# Mutating a nanobody against a bacterial nucleotidyl transferase domain

The target was a bacterial protein containing a polymerase nucleotidyl transferase domain, and the binder was a nanobody. Every structure and every effect on binding described here was computed, and none was measured.

Target sequence: MASKEKILSVLKGKRAYLQNHFSVSNIALFGSHVRDDAHEASDIDILVSLLEPTFDHYMELKFYLEELLGCQVDLVLENTVKKRLQAVIQQEAVYV

Starting nanobody: QVQLQESGGGLVQAGGSLRLSCAASRSIGYPPFVNWYRQPPGMQRELVATISPSGRTNYADSVKGRFTISRDRARNTVYLQMNSLKPEDTGVYYCNAERADIELGSTYDYWGQGTQVTVSS

Residues are numbered sequentially along each chain, without an antibody numbering scheme.

The starting design sat against a largely helical face of the target. Its CDR3 loop covered the stretch near the target's N-terminus, with Ala100, Ile102 and Thr107 gathered around the target's Val10. The backbones of the nanobody's Glu103 and Gly105 hydrogen-bonded to the target's Lys6 and Ser9, and its Glu98 formed a salt bridge with the target's Lys14.

Phe33, in CDR1, rested against the target's Tyr64, Glu67 and Leu68. From CDR2, Ser52, Pro53 and Ser54 surrounded that same Glu67, while Arg56 and Asn58 reached the target's Phe63 and Glu60. The nanobody's Asn35, Tyr37 and Leu47 met the target's Tyr17 and His21. Each variant was made from the current lead, the best design up to that point, and compared with it.

1. The first variant combined F33R, A100Y, L104E and T107E, and computed binding fell sharply. It could not be placed reliably on the target. In the lead, Phe33 and Ala100 both touched the target's Leu68, Ala100 and Thr107 touched its Val10, and Leu104 only grazed its Lys6. New charges and a bulky ring may have suited this partly hydrophobic surface poorly, but no single mutation could be blamed.

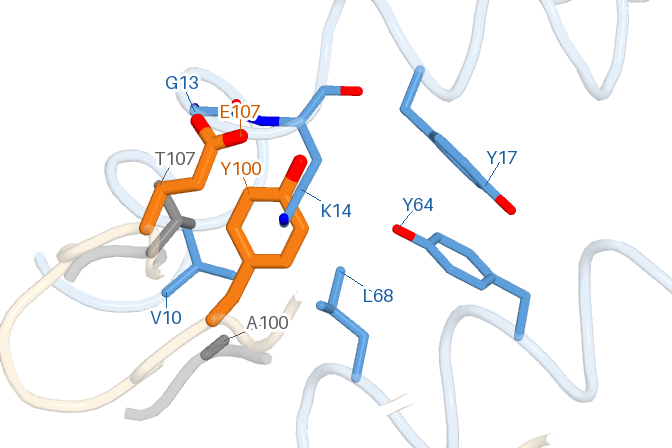
A100Y and T107E overlaid on the earlier design's pose near the target's Val10, Lys14 and Leu68, with old side chains in gray, new ones in orange and target residues in blue. Here and below, any dashes link polar atoms that lie close in one sampled model; some don't hold up in repeat predictions, and the text doesn't count them.

2. P31N left computed binding about where it was. This CDR1 position made no consistent contact with the target as either proline or asparagine, which probably explains why trading a rigid ring for a polar amide mattered so little. The starting design remained the lead.

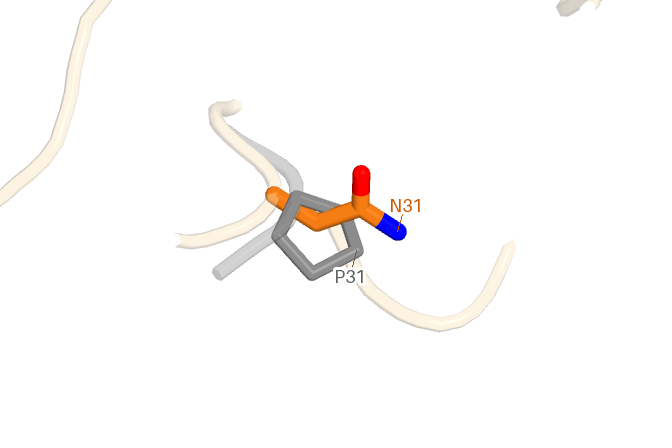
P31N, with no target residue near enough to be drawn.

3. With Y108S, computed binding went down. Tyr108, in CDR3, had only brushed the target's Lys14, and serine did the same, so the contacts did not explain the loss. The mutation was dropped.

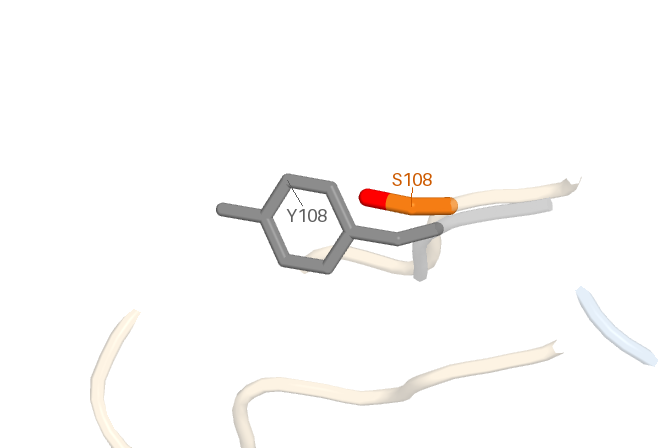
Y108S, shown without target residues because none lay close enough.

4. R56F brought a large drop in computed binding. Arg56, in CDR2, had lain against the target's Phe63, and with phenylalanine there the complex had no dependable arrangement. Pairing two aromatic rings can look attractive, but arginine also stacks well on a ring, and it is longer and more flexible. Its positive charge may also have suited a target helix that carries Glu60 and Glu67.

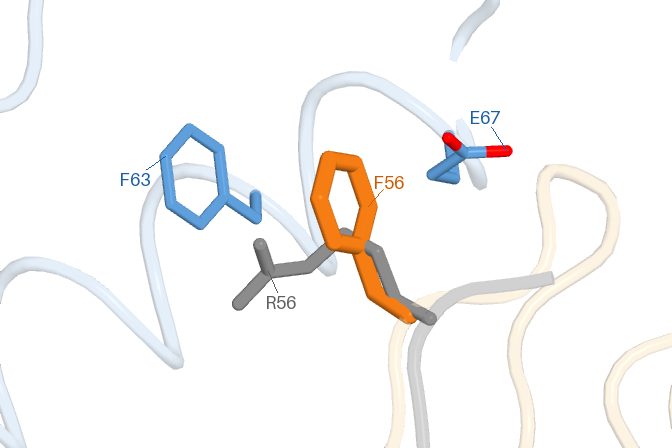
R56F beside the target's Phe63 and Glu67.

5. Computed binding also went down steeply with I102D. Ile102, in CDR3, had nestled among the target's Ala2, Ile7 and Val10, and the aspartate variant found no clear position on the target. The likely reason was that a hydrophobic patch offers a carboxylate nothing to replace the water it must shed.

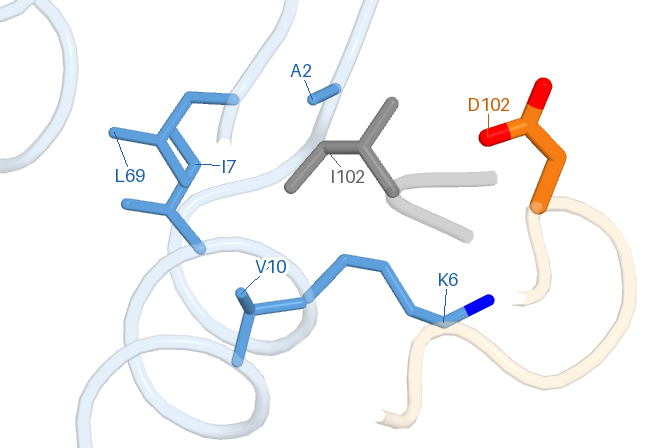
I102D overlaid on the earlier pose, among the target's Ala2, Ile7, Val10 and Leu69.

6. G105D lowered computed binding by a wide margin. Gly105 had hydrogen-bonded through its backbone to the target's Ser9, and with aspartate the placement of the whole nanobody became uncertain. Glycine lets a loop approach a helix closely and adopt backbone angles that other residues find difficult. Adding a side chain could have taken away either advantage.

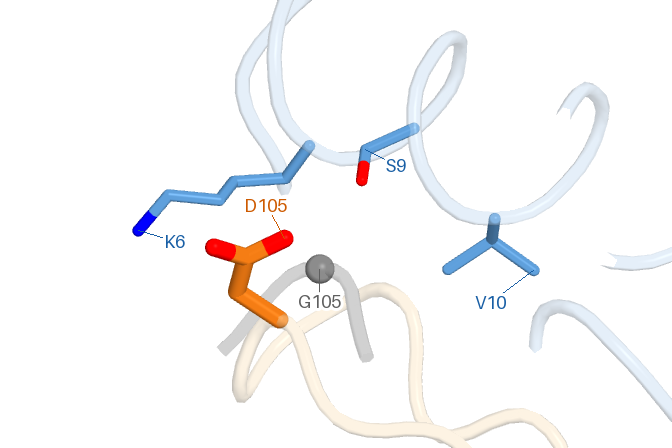
G105D laid onto the earlier pose next to the target's Lys6, Ser9 and Val10.

7. F33Y, P53L, N58Y and T107E were tried together, and computed binding dropped heavily. No trustworthy complex emerged. All four positions had touched the target: Phe33 at Tyr64, Glu67 and Leu68, Pro53 at Glu67, Asn58 through a hydrogen bond to Glu60, and Thr107 at Val10, Gly13 and Lys14. The larger side chains may have crowded the interface, though their separate effects were unknown.

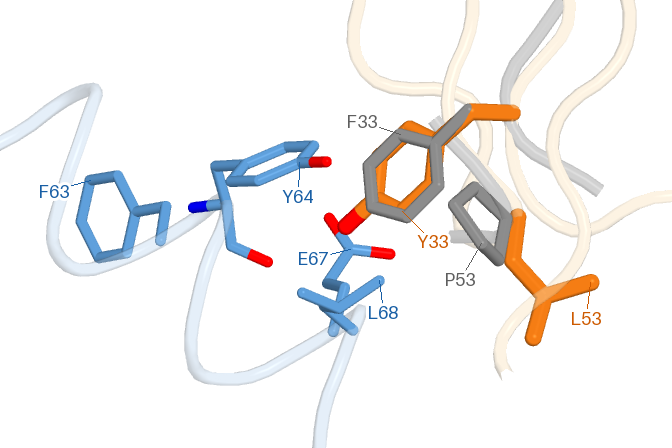
F33Y and P53L superimposed on the earlier pose, with the target's Phe63, Tyr64, Glu67 and Leu68.

8. The next variant carried P32F, L104N, T107I and Y108E, and computed binding went up. In CDR3, Ile107 lay against the target's Gly13 and Lys14, without threonine's contact to Val10. Asn104 skimmed the target's Lys6 as leucine had, and Glu108 gave up the tyrosine's faint touch on its Lys14. Position 32, in CDR1, stayed clear of the target.

Contacts shifted elsewhere too. The nanobody's Leu47 and Thr50 picked up the target's Tyr17, the latter by a hydrogen bond, and Ile102 reached the target's Leu69. Meanwhile, the nanobody's Tyr37 lost the target's His21, and Glu98 lost its Tyr17. Isoleucine may have fitted well over the flat spot that a glycine leaves on a helix, but the gain could only be credited to the set. This variant became the current lead, with all four mutations.

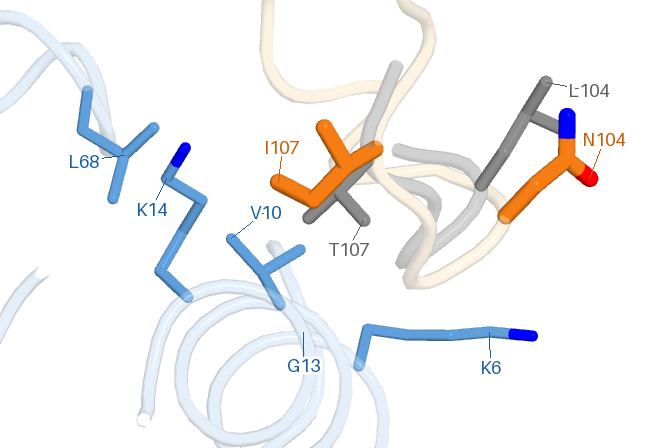
T107I and L104N with the target's Lys6, Val10, Gly13 and Lys14.

9. R56Y sent computed binding down. The tyrosine lost arginine's contact with the target's Phe63 and made only a glancing one with its Glu67. Both aromatic replacements at this CDR2 position had now fared worse than arginine, suggesting that its reach, its charge or both were useful. Arg56 stayed.

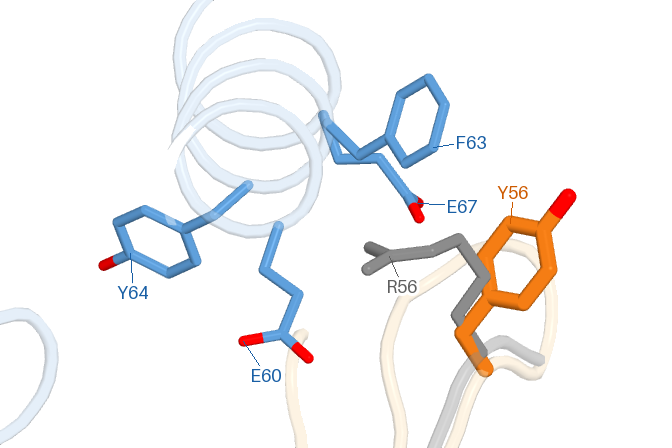
R56Y near the target's Glu60, Phe63, Tyr64 and Glu67.

10. After G105R, computed binding was far lower. The lead's backbone hydrogen bond to the target's Ser9 gave way to a complex with no well-defined geometry. Since a negative and a positive side chain had each been costly here, the problem was more plausibly the loss of glycine's small size or flexibility than the sign of the charge.

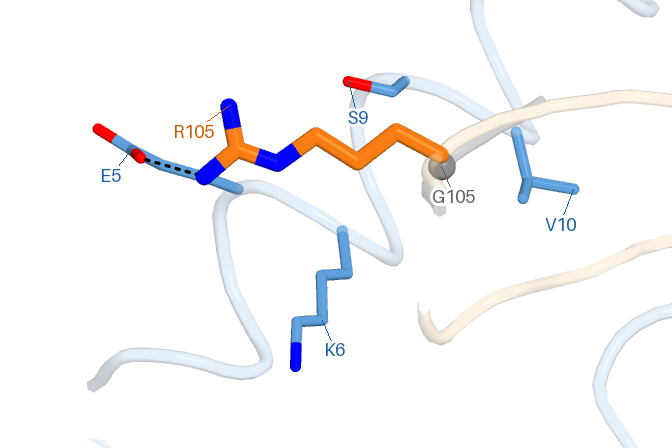
G105R alongside the target's Glu5, Lys6, Ser9 and Val10.

11. D109S raised computed binding. Neither aspartate nor serine at this CDR3 position made a lasting contact with the target, so the cause was not visible at the interface. Removing a negative charge next to the nanobody's Glu108 might have helped the loop settle, but that is a guess. The mutation was carried forward in the new lead.

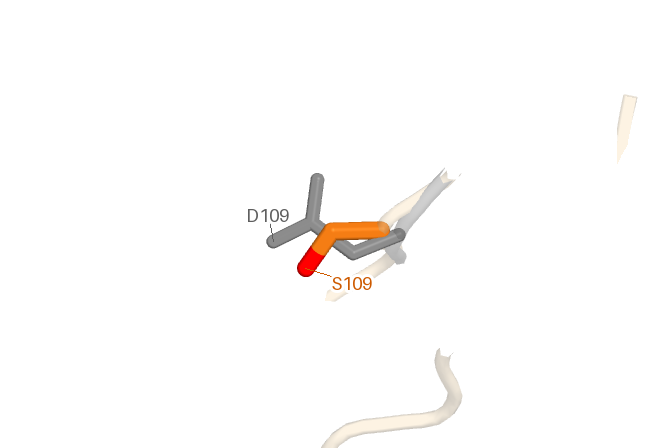
D109S, with no target residue close enough to appear.

12. F33R, now on its own, cut computed binding severely. Phe33 had sat against the target's Tyr64, Glu67 and Leu68, and the arginine variant could not be positioned with any certainty. Arginine might have been expected to pair with that glutamate, but the site appeared to prefer a nonpolar ring against the neighboring tyrosine and leucine.

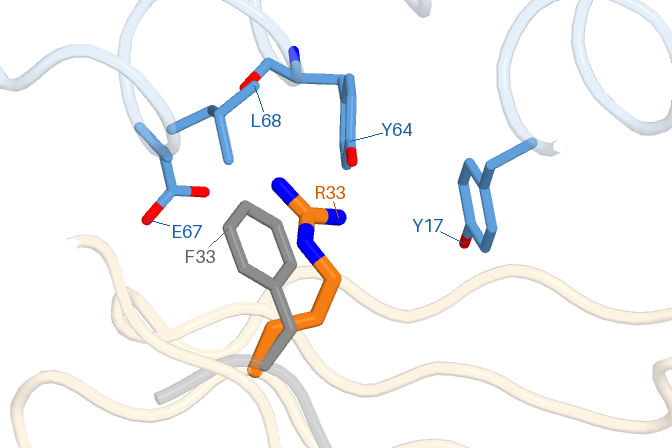
F33R overlaid on the earlier pose, facing the target's Tyr17, Tyr64, Glu67 and Leu68.

13. Combining F33R, S52G, P53L and G105D pushed computed binding far down. The nanobody had no settled place on the target. In the lead, Ser52 hydrogen-bonded to the target's Glu67 and Pro53 leaned against it. Because F33R and G105D had each caused a large loss alone, the variant said little about those CDR2 mutations.

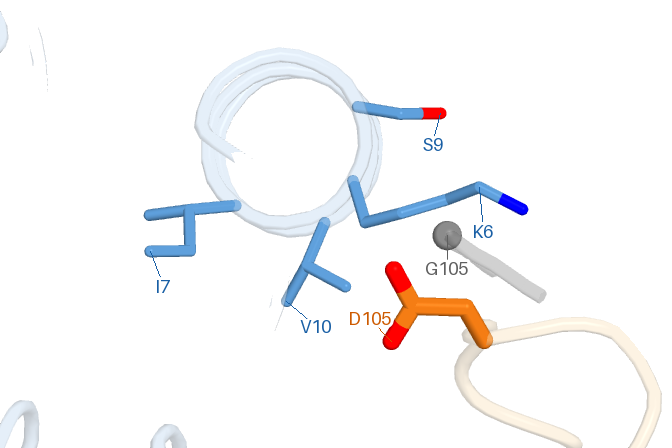
G105D from this variant, laid onto the earlier pose by the target's Lys6, Ile7, Ser9 and Val10.

14. A variant with G29Y, P53L, A100Y and G105D likewise showed a steep fall in computed binding. Its position on the target was unresolved. Gly29, in CDR1, had been away from the interface, whereas Ala100 had fitted against the target's Val10 and Leu68, where tyrosine may have been too large. G105D could account for the loss by itself, however, so the other mutations could not be judged.

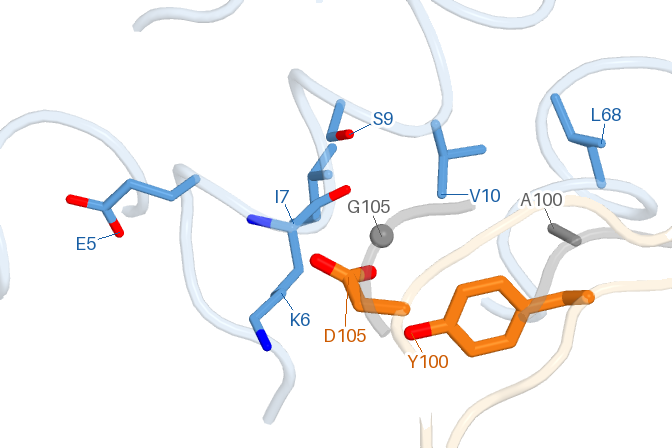
A100Y and G105D superimposed on the earlier pose, near the target's Lys6, Ser9, Val10 and Leu68.

15. E108Y, which restored the original tyrosine, made little difference to computed binding. Neither residue held a contact with the target. Nearby, the nanobody's Ile102 exchanged the target's Leu69 for Ile7, and its Ile107 picked up the target's Val10. The result suggested that Y108E had not been essential to the gain in variant 8. The lead kept Glu108.

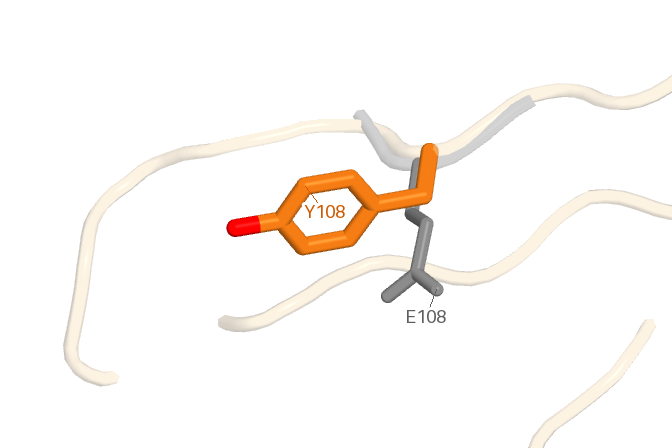
E108Y, with no target residue within drawing range.

16. Computed binding held roughly steady with S52A. Removing the hydroxyl broke this CDR2 residue's hydrogen bond to the target's Glu67, leaving alanine in only light contact. That bond therefore seemed dispensable, perhaps because the nanobody's Ser54 also bonded to the same glutamate. With nothing gained, Ser52 was retained.

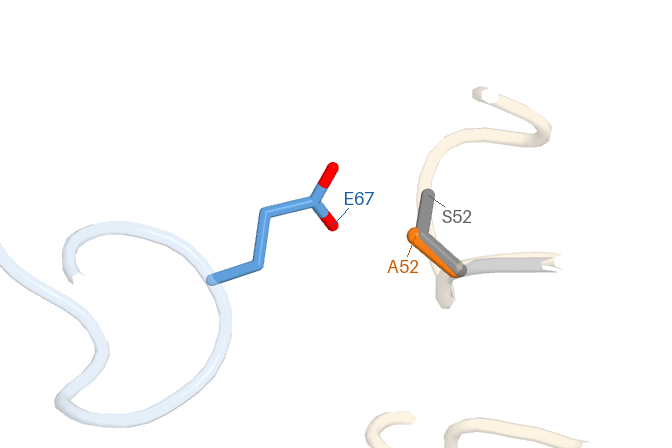
S52A next to the target's Glu67.

17. F33Y, S52Y, E103W and N104D together produced a large decline in computed binding. No reliable arrangement of the two proteins was found. Phe33 and Ser52 had both met the target's Glu67, so enlarging them may have crowded that area. In CDR3, Glu103 had bonded to the target's Lys6 through its backbone, with Asn104 just touching the same lysine. None of these mutations was tested alone, so the cause stayed open.

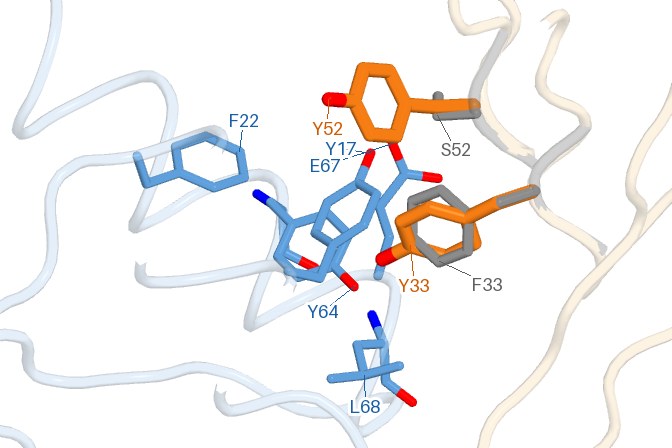
F33Y and S52Y overlaid on the earlier pose, with the target's Tyr17, Tyr64, Glu67 and Leu68.

18. N58K left computed binding essentially unchanged. In the current lead, Asn58 of CDR2 made only marginal contact with the target's Glu60. Lysine formed a salt bridge with that glutamate and also lay against the target's Phe22. Exposed salt bridges often gain little once lost hydration and side-chain freedom are paid for, which may have been the case here. The mutation was not kept.

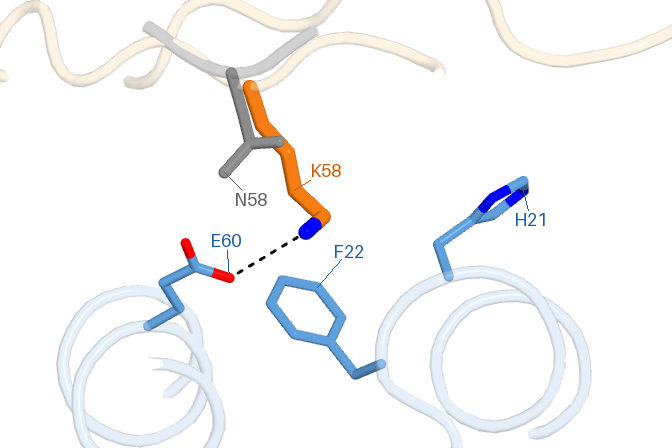
N58K with the target's His21, Phe22 and Glu60.

The best design overall was variant 11, carrying P32F, L104N, T107I, Y108E and D109S. Its computed binding was far above that of the starting design, although the modelled interface was only moderately certain.

Final nanobody: QVQLQESGGGLVQAGGSLRLSCAASRSIGYPFFVNWYRQPPGMQRELVATISPSGRTNYADSVKGRFTISRDRARNTVYLQMNSLKPEDTGVYYCNAERADIENGSIESYWGQGTQVTVSS

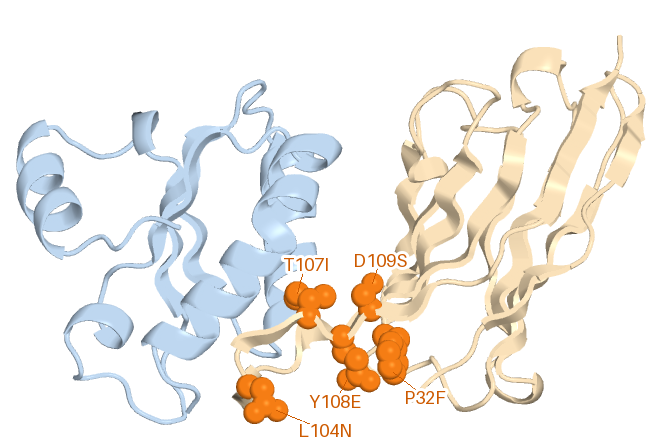
The whole final complex, with the target in pale blue, the nanobody in pale orange and the side chains that differ from the start as orange spheres.

Against this target, the predictions favor a binder that covers the hydrophobic surface of its helices while keeping CDR3 close. The clearest preferences are for phenylalanine at binder position 33 against the target's Tyr64 and Leu68, a hydrophobic residue such as isoleucine at 102 against its Val10 and Leu69, glycine at 105 beside its Ser9, and arginine at 56 over its Phe63.

Other contacts in the best design were never tested individually. On the nonpolar side, the binder's Ala100 meets the target's Val10 and Leu68, Ile107 covers its Gly13 and Lys14, and Leu47 meets its Tyr17 and His21. On the polar side, the binder's Glu98 pairs with the target's Lys14, Ser54 bonds to its Glu67, and the backbone of Glu103 bonds to its Lys6.

The predictions argue against arginine at binder position 33, aspartate at 102, either charge at 105 and aromatic rings at 56. They leave room for alanine at 52 and lysine at 58, and favor serine over aspartate at 109, even though that position does not steadily touch the target.